Mutations of a minibinder against an SMP-30/gluconolactonase/LRE family protein

A glycine, the one residue with no side chain, lay amid the strands and loops of the site on this alphaproteobacterial SMP-30/gluconolactonase/LRE family protein. The binder was a helical miniprotein of 84 residues. All structures were predicted, and the binding outcomes were computed from their interfaces rather than measured.

Target sequence: MELTAELLLDARDETGEGPVWDGKAQALWWTDIPGKRLHRLDPSSGAHRIFAMPGRVGCFALREAGGLVLAMEQGFATFDPESGAVEILSEPEAGLANHRFNDGRCDPAGRFLAGSMNMAKAAVSGQLWRLDPDKAVTRVAGGVTIANGLAFSPDGKRMYWSDSPAEKVYVFDYDLDTGTPSNQRLFLEKGPAPGRPDGAAVDADGCYWSARWVGNAVVRFTPEGKIDRTIKLPVSRVTMCAFGGPDLRTLYITTACEGMTAEELAAEPLAGGVFVAEPGVQGLPEPSFQG

Starting design: MRRKREAFREQAENVRQFRETQIRDPEDARIFDSLIEAMRRALESGDIAEARRLARELAEVMERRYPGDVILRNIPRGFLRILA

Each round compared one mutation of the binder with the incumbent, the best design so far. The starting design met the target mainly through helices 1 and 4.

Round 1. I75M, in helix 4, was expected to give a weaker binder. Ile75 had rested against target Gly46, where the lack of a side chain lets a partner approach the backbone. Methionine is also hydrophobic, but longer and more flexible, and the variant could not be placed reliably on the target.

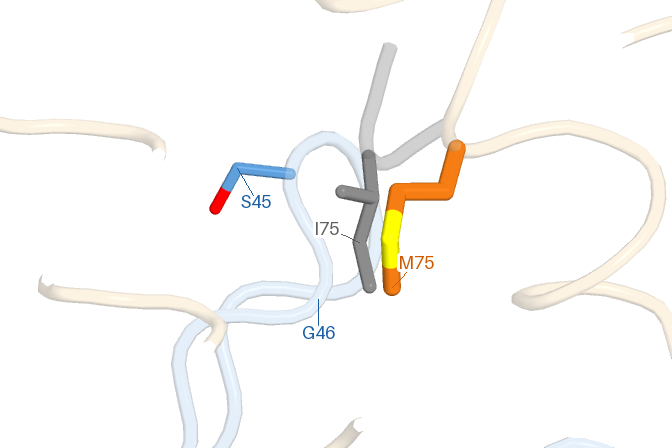
I75M beside target Ser45 and Gly46, with the old side chain gray, the new one orange and target residues blue. These views use one predicted model apiece and draw its polar contacts as dashes; the discussion ignores those that don't recur across predictions.

Round 2. With N14F, in helix 1, the expected binding was much weaker. Asn14 had lain against target Ala47 and shared a backbone hydrogen bond with His48. So close an approach may leave no room for a ring, although the variant's position was too uncertain to tell.

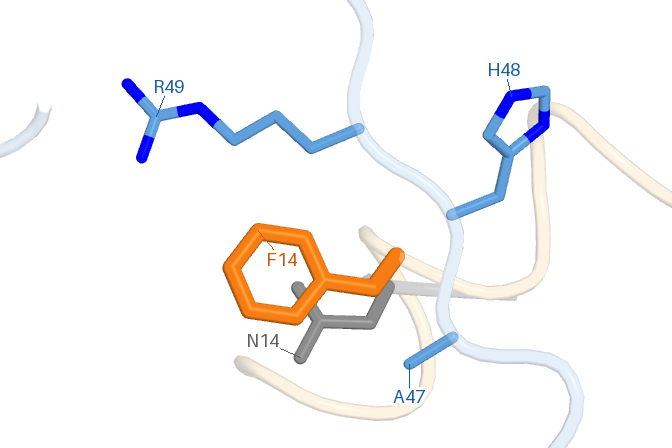
N14F near target Ala47, His48 and Arg49.

Round 3. I75N was expected to be a much weaker binder. It put a polar amide where a hydrocarbon had covered target Gly46, and no dependable binding arrangement emerged. Burying an amide without hydrogen-bond partners is costly, which may have contributed.

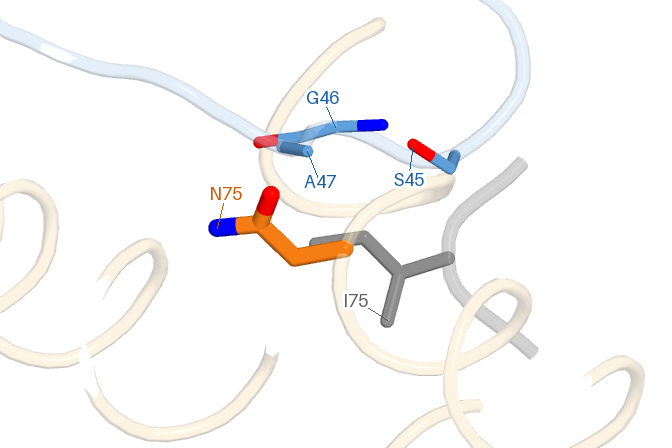
I75N near target Ser45, Gly46 and Ala47.

Round 4. I75V gave a large drop in expected binding strength. Valine keeps isoleucine's branching but is one carbon shorter, so it may have fallen short of target Gly46. Its contacts were unresolved, but hydrophobic character alone appeared insufficient.

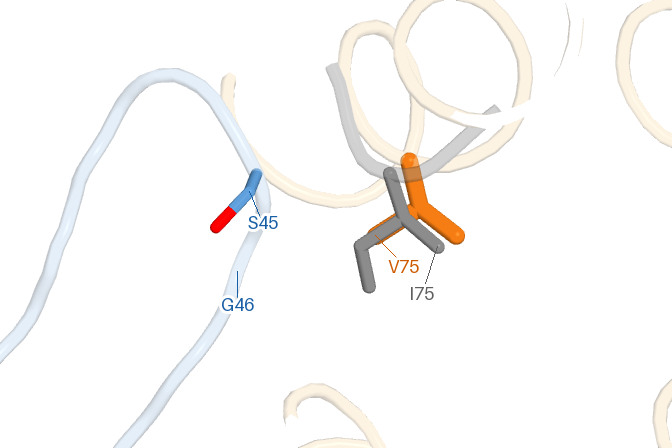
I75V beside target Ser45 and Gly46.

Round 5. For I75R, the prediction was a far weaker binder, with no settled placement. A long, charged side chain probably suited the close approach to target Gly46 poorly.

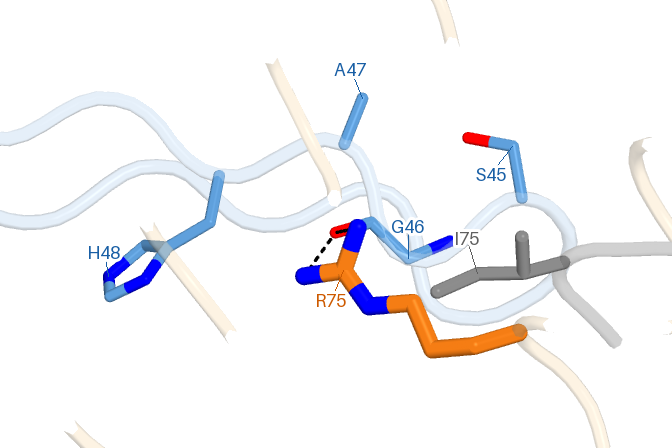
I75R near target Ser45, Gly46, Ala47 and His48.

Round 6. N74P, in helix 4, was expected to bind much more weakly. Asn74 had hydrogen-bonded to the backbone of target Pro43 and leaned on Ser44. Proline cannot donate that bond and tends to distort helices, and either effect could explain why the model no longer docked reliably.

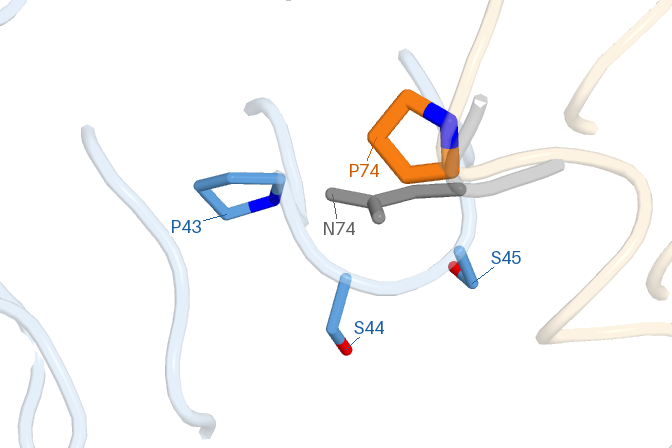
N74P, laid onto the earlier design's pose, near target Pro43, Ser44 and Ser45.

Round 7. I75F produced a much weaker predicted binder, whose contacts were uncertain. Smaller, larger, polar and charged replacements had now all done worse, flexible methionine least so. The surface at target Gly46 seemed to require isoleucine's particular size and shape.

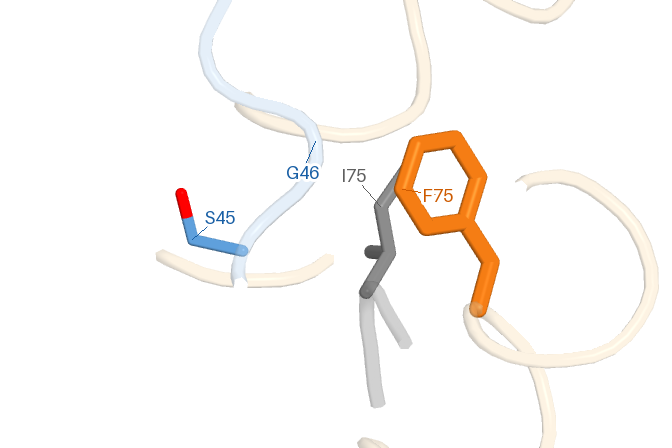
I75F beside target Ser45 and Gly46.

Round 8. Q22I, in helix 1, was expected to weaken binding greatly. Gln22 had touched target Leu9 and Asp10 and hydrogen-bonded to the Asp10 backbone. Isoleucine's side chain cannot make that bond, a plausible reason why the variant lacked a well-defined position.

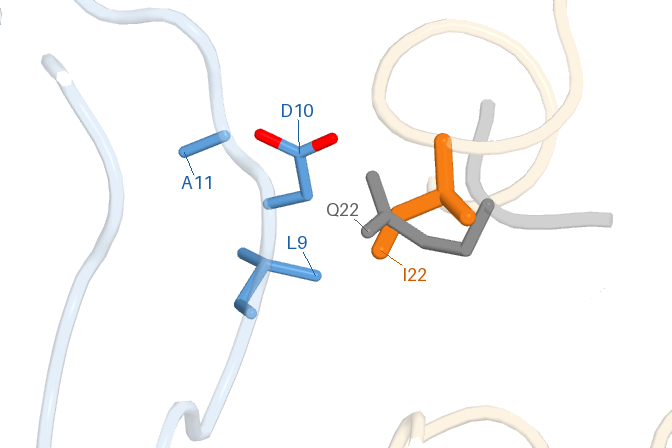
Q22I near target Leu9, Asp10 and Ala11.

Round 9. A much weaker binder was predicted for I71F, in helix 4. Ile71 had nestled among target Leu8, Leu41 and Pro43. This hydrophobic patch may have been too tight for a rigid ring, though no trustworthy model of the new contacts was obtained.

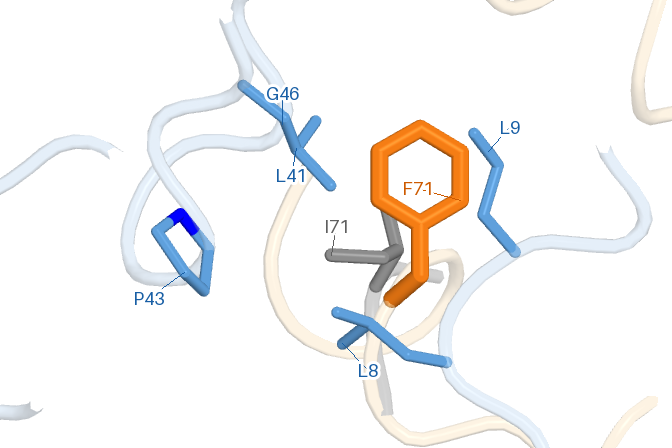
I71F, laid onto the earlier design's pose, near target Leu8, Leu9, Leu41, Pro43 and Gly46.

Round 10. N14Y was expected to be a far weaker binder. Like phenylalanine, tyrosine left the docking uncertain, despite its added hydroxyl. Both results suggested that the space beside target Ala47 and His48 favored a compact residue.

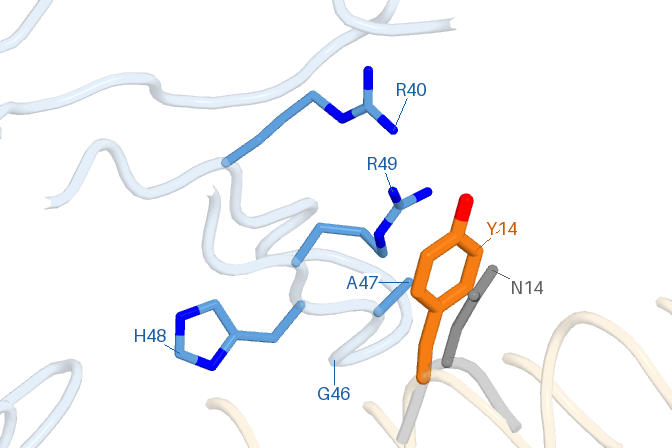
N14Y, laid onto the earlier design's pose, near target Arg40, Gly46, Ala47, His48 and Arg49.

Round 11. Q11M, in helix 1, lowered the expected binding strength. Gln11 had hydrogen-bonded to the backbone of target Ser45. Methionine has similar reach but no amide, and losing that bond may be why the variant found no reliable placement.

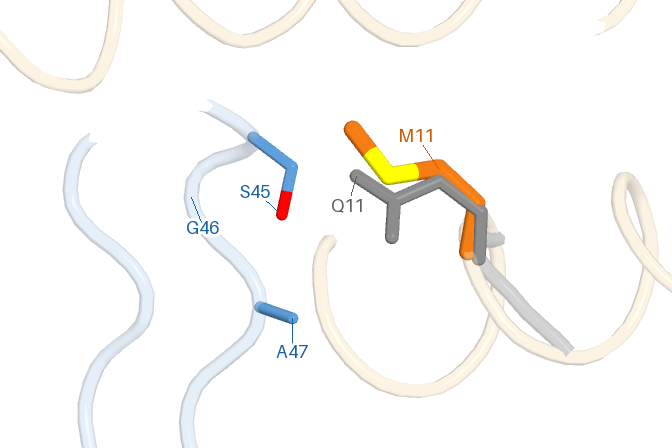
Q11M, laid onto the earlier design's pose, near target Ser45, Gly46 and Ala47.

Round 12. The R81Q variant, altered in helix 4, was expected to be a weaker binder. Arg81 had hydrogen-bonded to the backbone of target Ser44. Glutamine is shorter and uncharged and perhaps could not reach, but the modelled complex was too doubtful to confirm this.

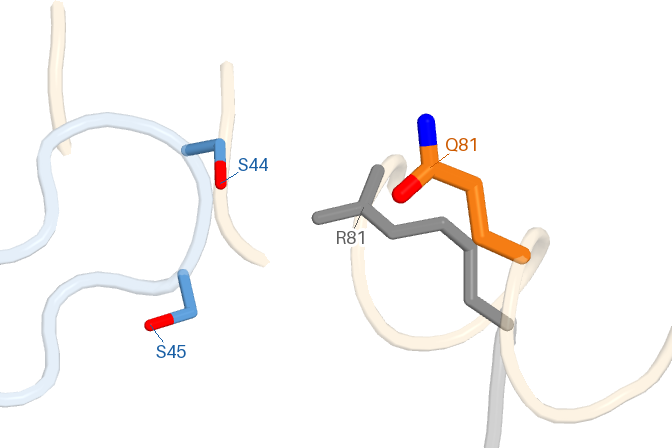
R81Q near target Ser44 and Ser45.

Round 13. D69F, in the loop before helix 4, was expected to be a much stronger binder and became the incumbent. Asp69 had made no consistent contact, whereas Phe69 lay against target Leu7 and Leu8. Binder Gly68 and Val70 gained backbone hydrogen bonds with Leu7, and Gln11 now also pressed against target Ser45. Replacing a charge with a ring probably covered the leucines and seated the loop along the target strand.

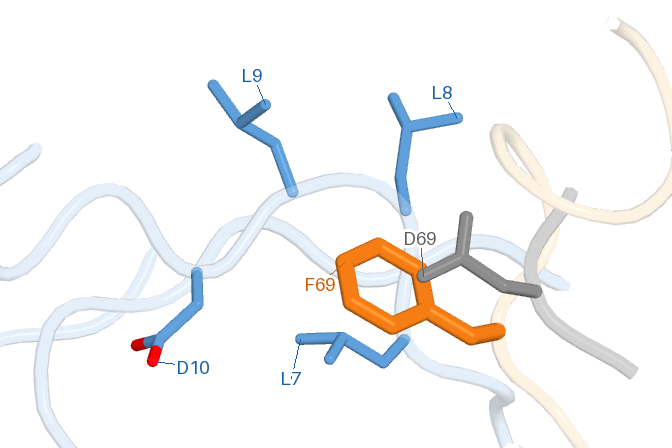
D69F near target Leu7, Leu8, Leu9 and Asp10.

Round 14. Adding Q17F, in helix 1, gave a stronger predicted binder, and it was carried forward with D69F. In the incumbent, Gln17 had only grazed target His48, Arg49 and Ile50. Phe17 settled against His48 and Ile50, whose ring and hydrocarbon surfaces probably suited an aromatic partner better than an amide.

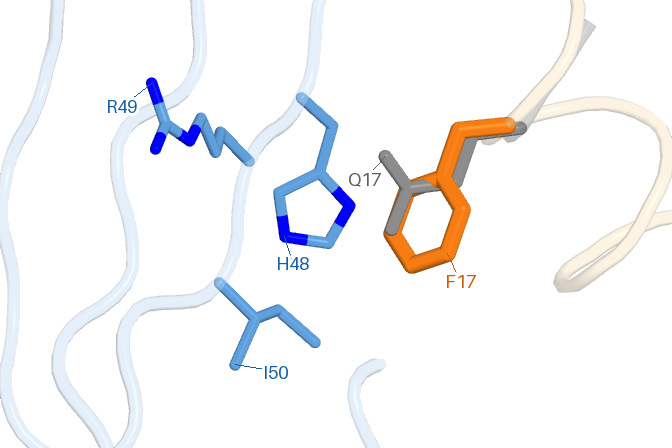
Q17F near target His48, Arg49 and Ile50.

Round 15. D28G, in helix 2, was expected to bind far more weakly than the incumbent. Neither residue touched the target consistently, so contacts did not explain the result. Glycine's flexibility may have destabilized the helix.

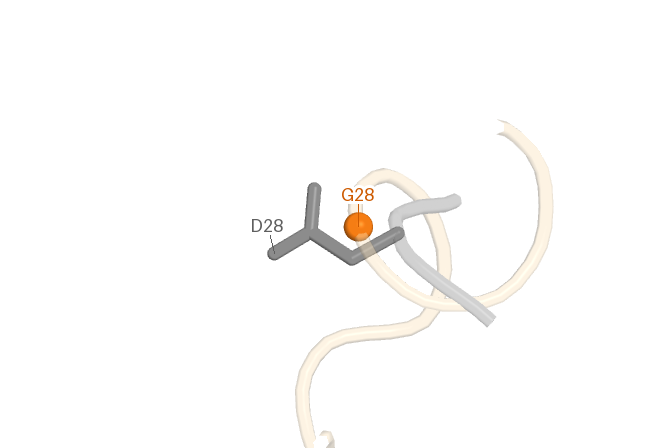
D28G, with no target residue close enough to be drawn.

Round 16. With N74V, the design was expected to be a much weaker binder, and its placement became uncertain. Valine, like proline, cannot offer a side-chain hydrogen bond to the backbone of target Pro43. That shared deficit pointed to the Asn74 amide as important.

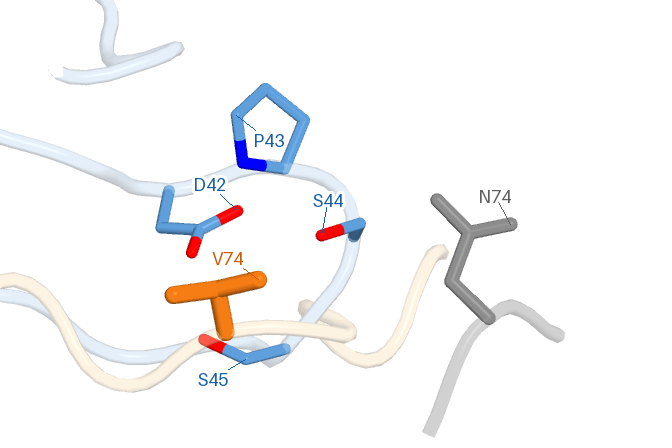
N74V, laid onto the earlier design's pose, near target Asp42, Pro43, Ser44 and Ser45.

Round 17. G78A, in helix 4, was expected to be a stronger binder and was retained. Gly78 had no lasting contact, and Ala78 only brushed target Ser44 and Ser45. Alanine's greater preference for helices may have mattered more than this light touch.

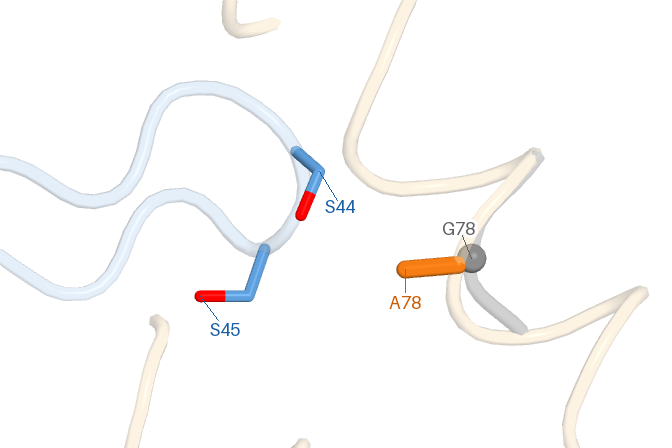
G78A beside target Ser44 and Ser45.

The best design combined D69F, Q17F and G78A. It was expected to be a much stronger binder than the start, and its interface was predicted with confidence.

Final design: MRRKREAFREQAENVRFFRETQIRDPEDARIFDSLIEAMRRALESGDIAEARRLARELAEVMERRYPGFVILRNIPRAFLRILA

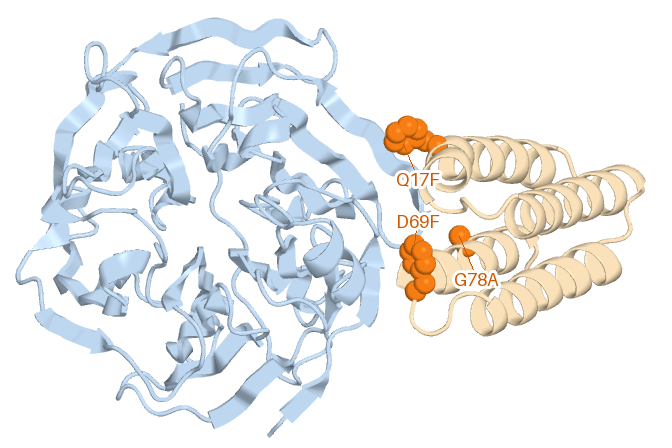
The final complex, with the target pale blue, the binder pale orange and side chains that differ from the start as orange spheres.

Overall, the predictions favored hydrophobic cover for the target's strands. Binder Phe69 served Leu7 and Leu8, and Phe17 served His48 and Ile50. Ile71 fitted among Leu8, Leu41 and Pro43, while Phe18 and Val70, neither of them varied, covered Leu9 and the area around Leu8, respectively. Backbone bonds from binder positions 68 and 70 to Leu7 secured the strand edge.

For the target's loops, the predictions favored hydrogen-bonding side chains: binder Gln11 for the Ser45 backbone, Gln22 for Asp10 and Asn74 for Pro43. In the final model, binder Arg24 and Arg73 also formed untested salt bridges with target Asp10 and Glu6. Ile75 and Arg81 outperformed their replacements in the starting design, although neither was among the final model's main contacts.

The predictions argued against rings at binder positions 14 and 71, any tested substitute for Ile75, nonpolar replacements at 11, 22 and 74, and glycine at helical positions 28 and 78. They favored adding aromatic side chains where a polar residue made little contact beside hydrophobic target surface, while leaving snug contacts intact.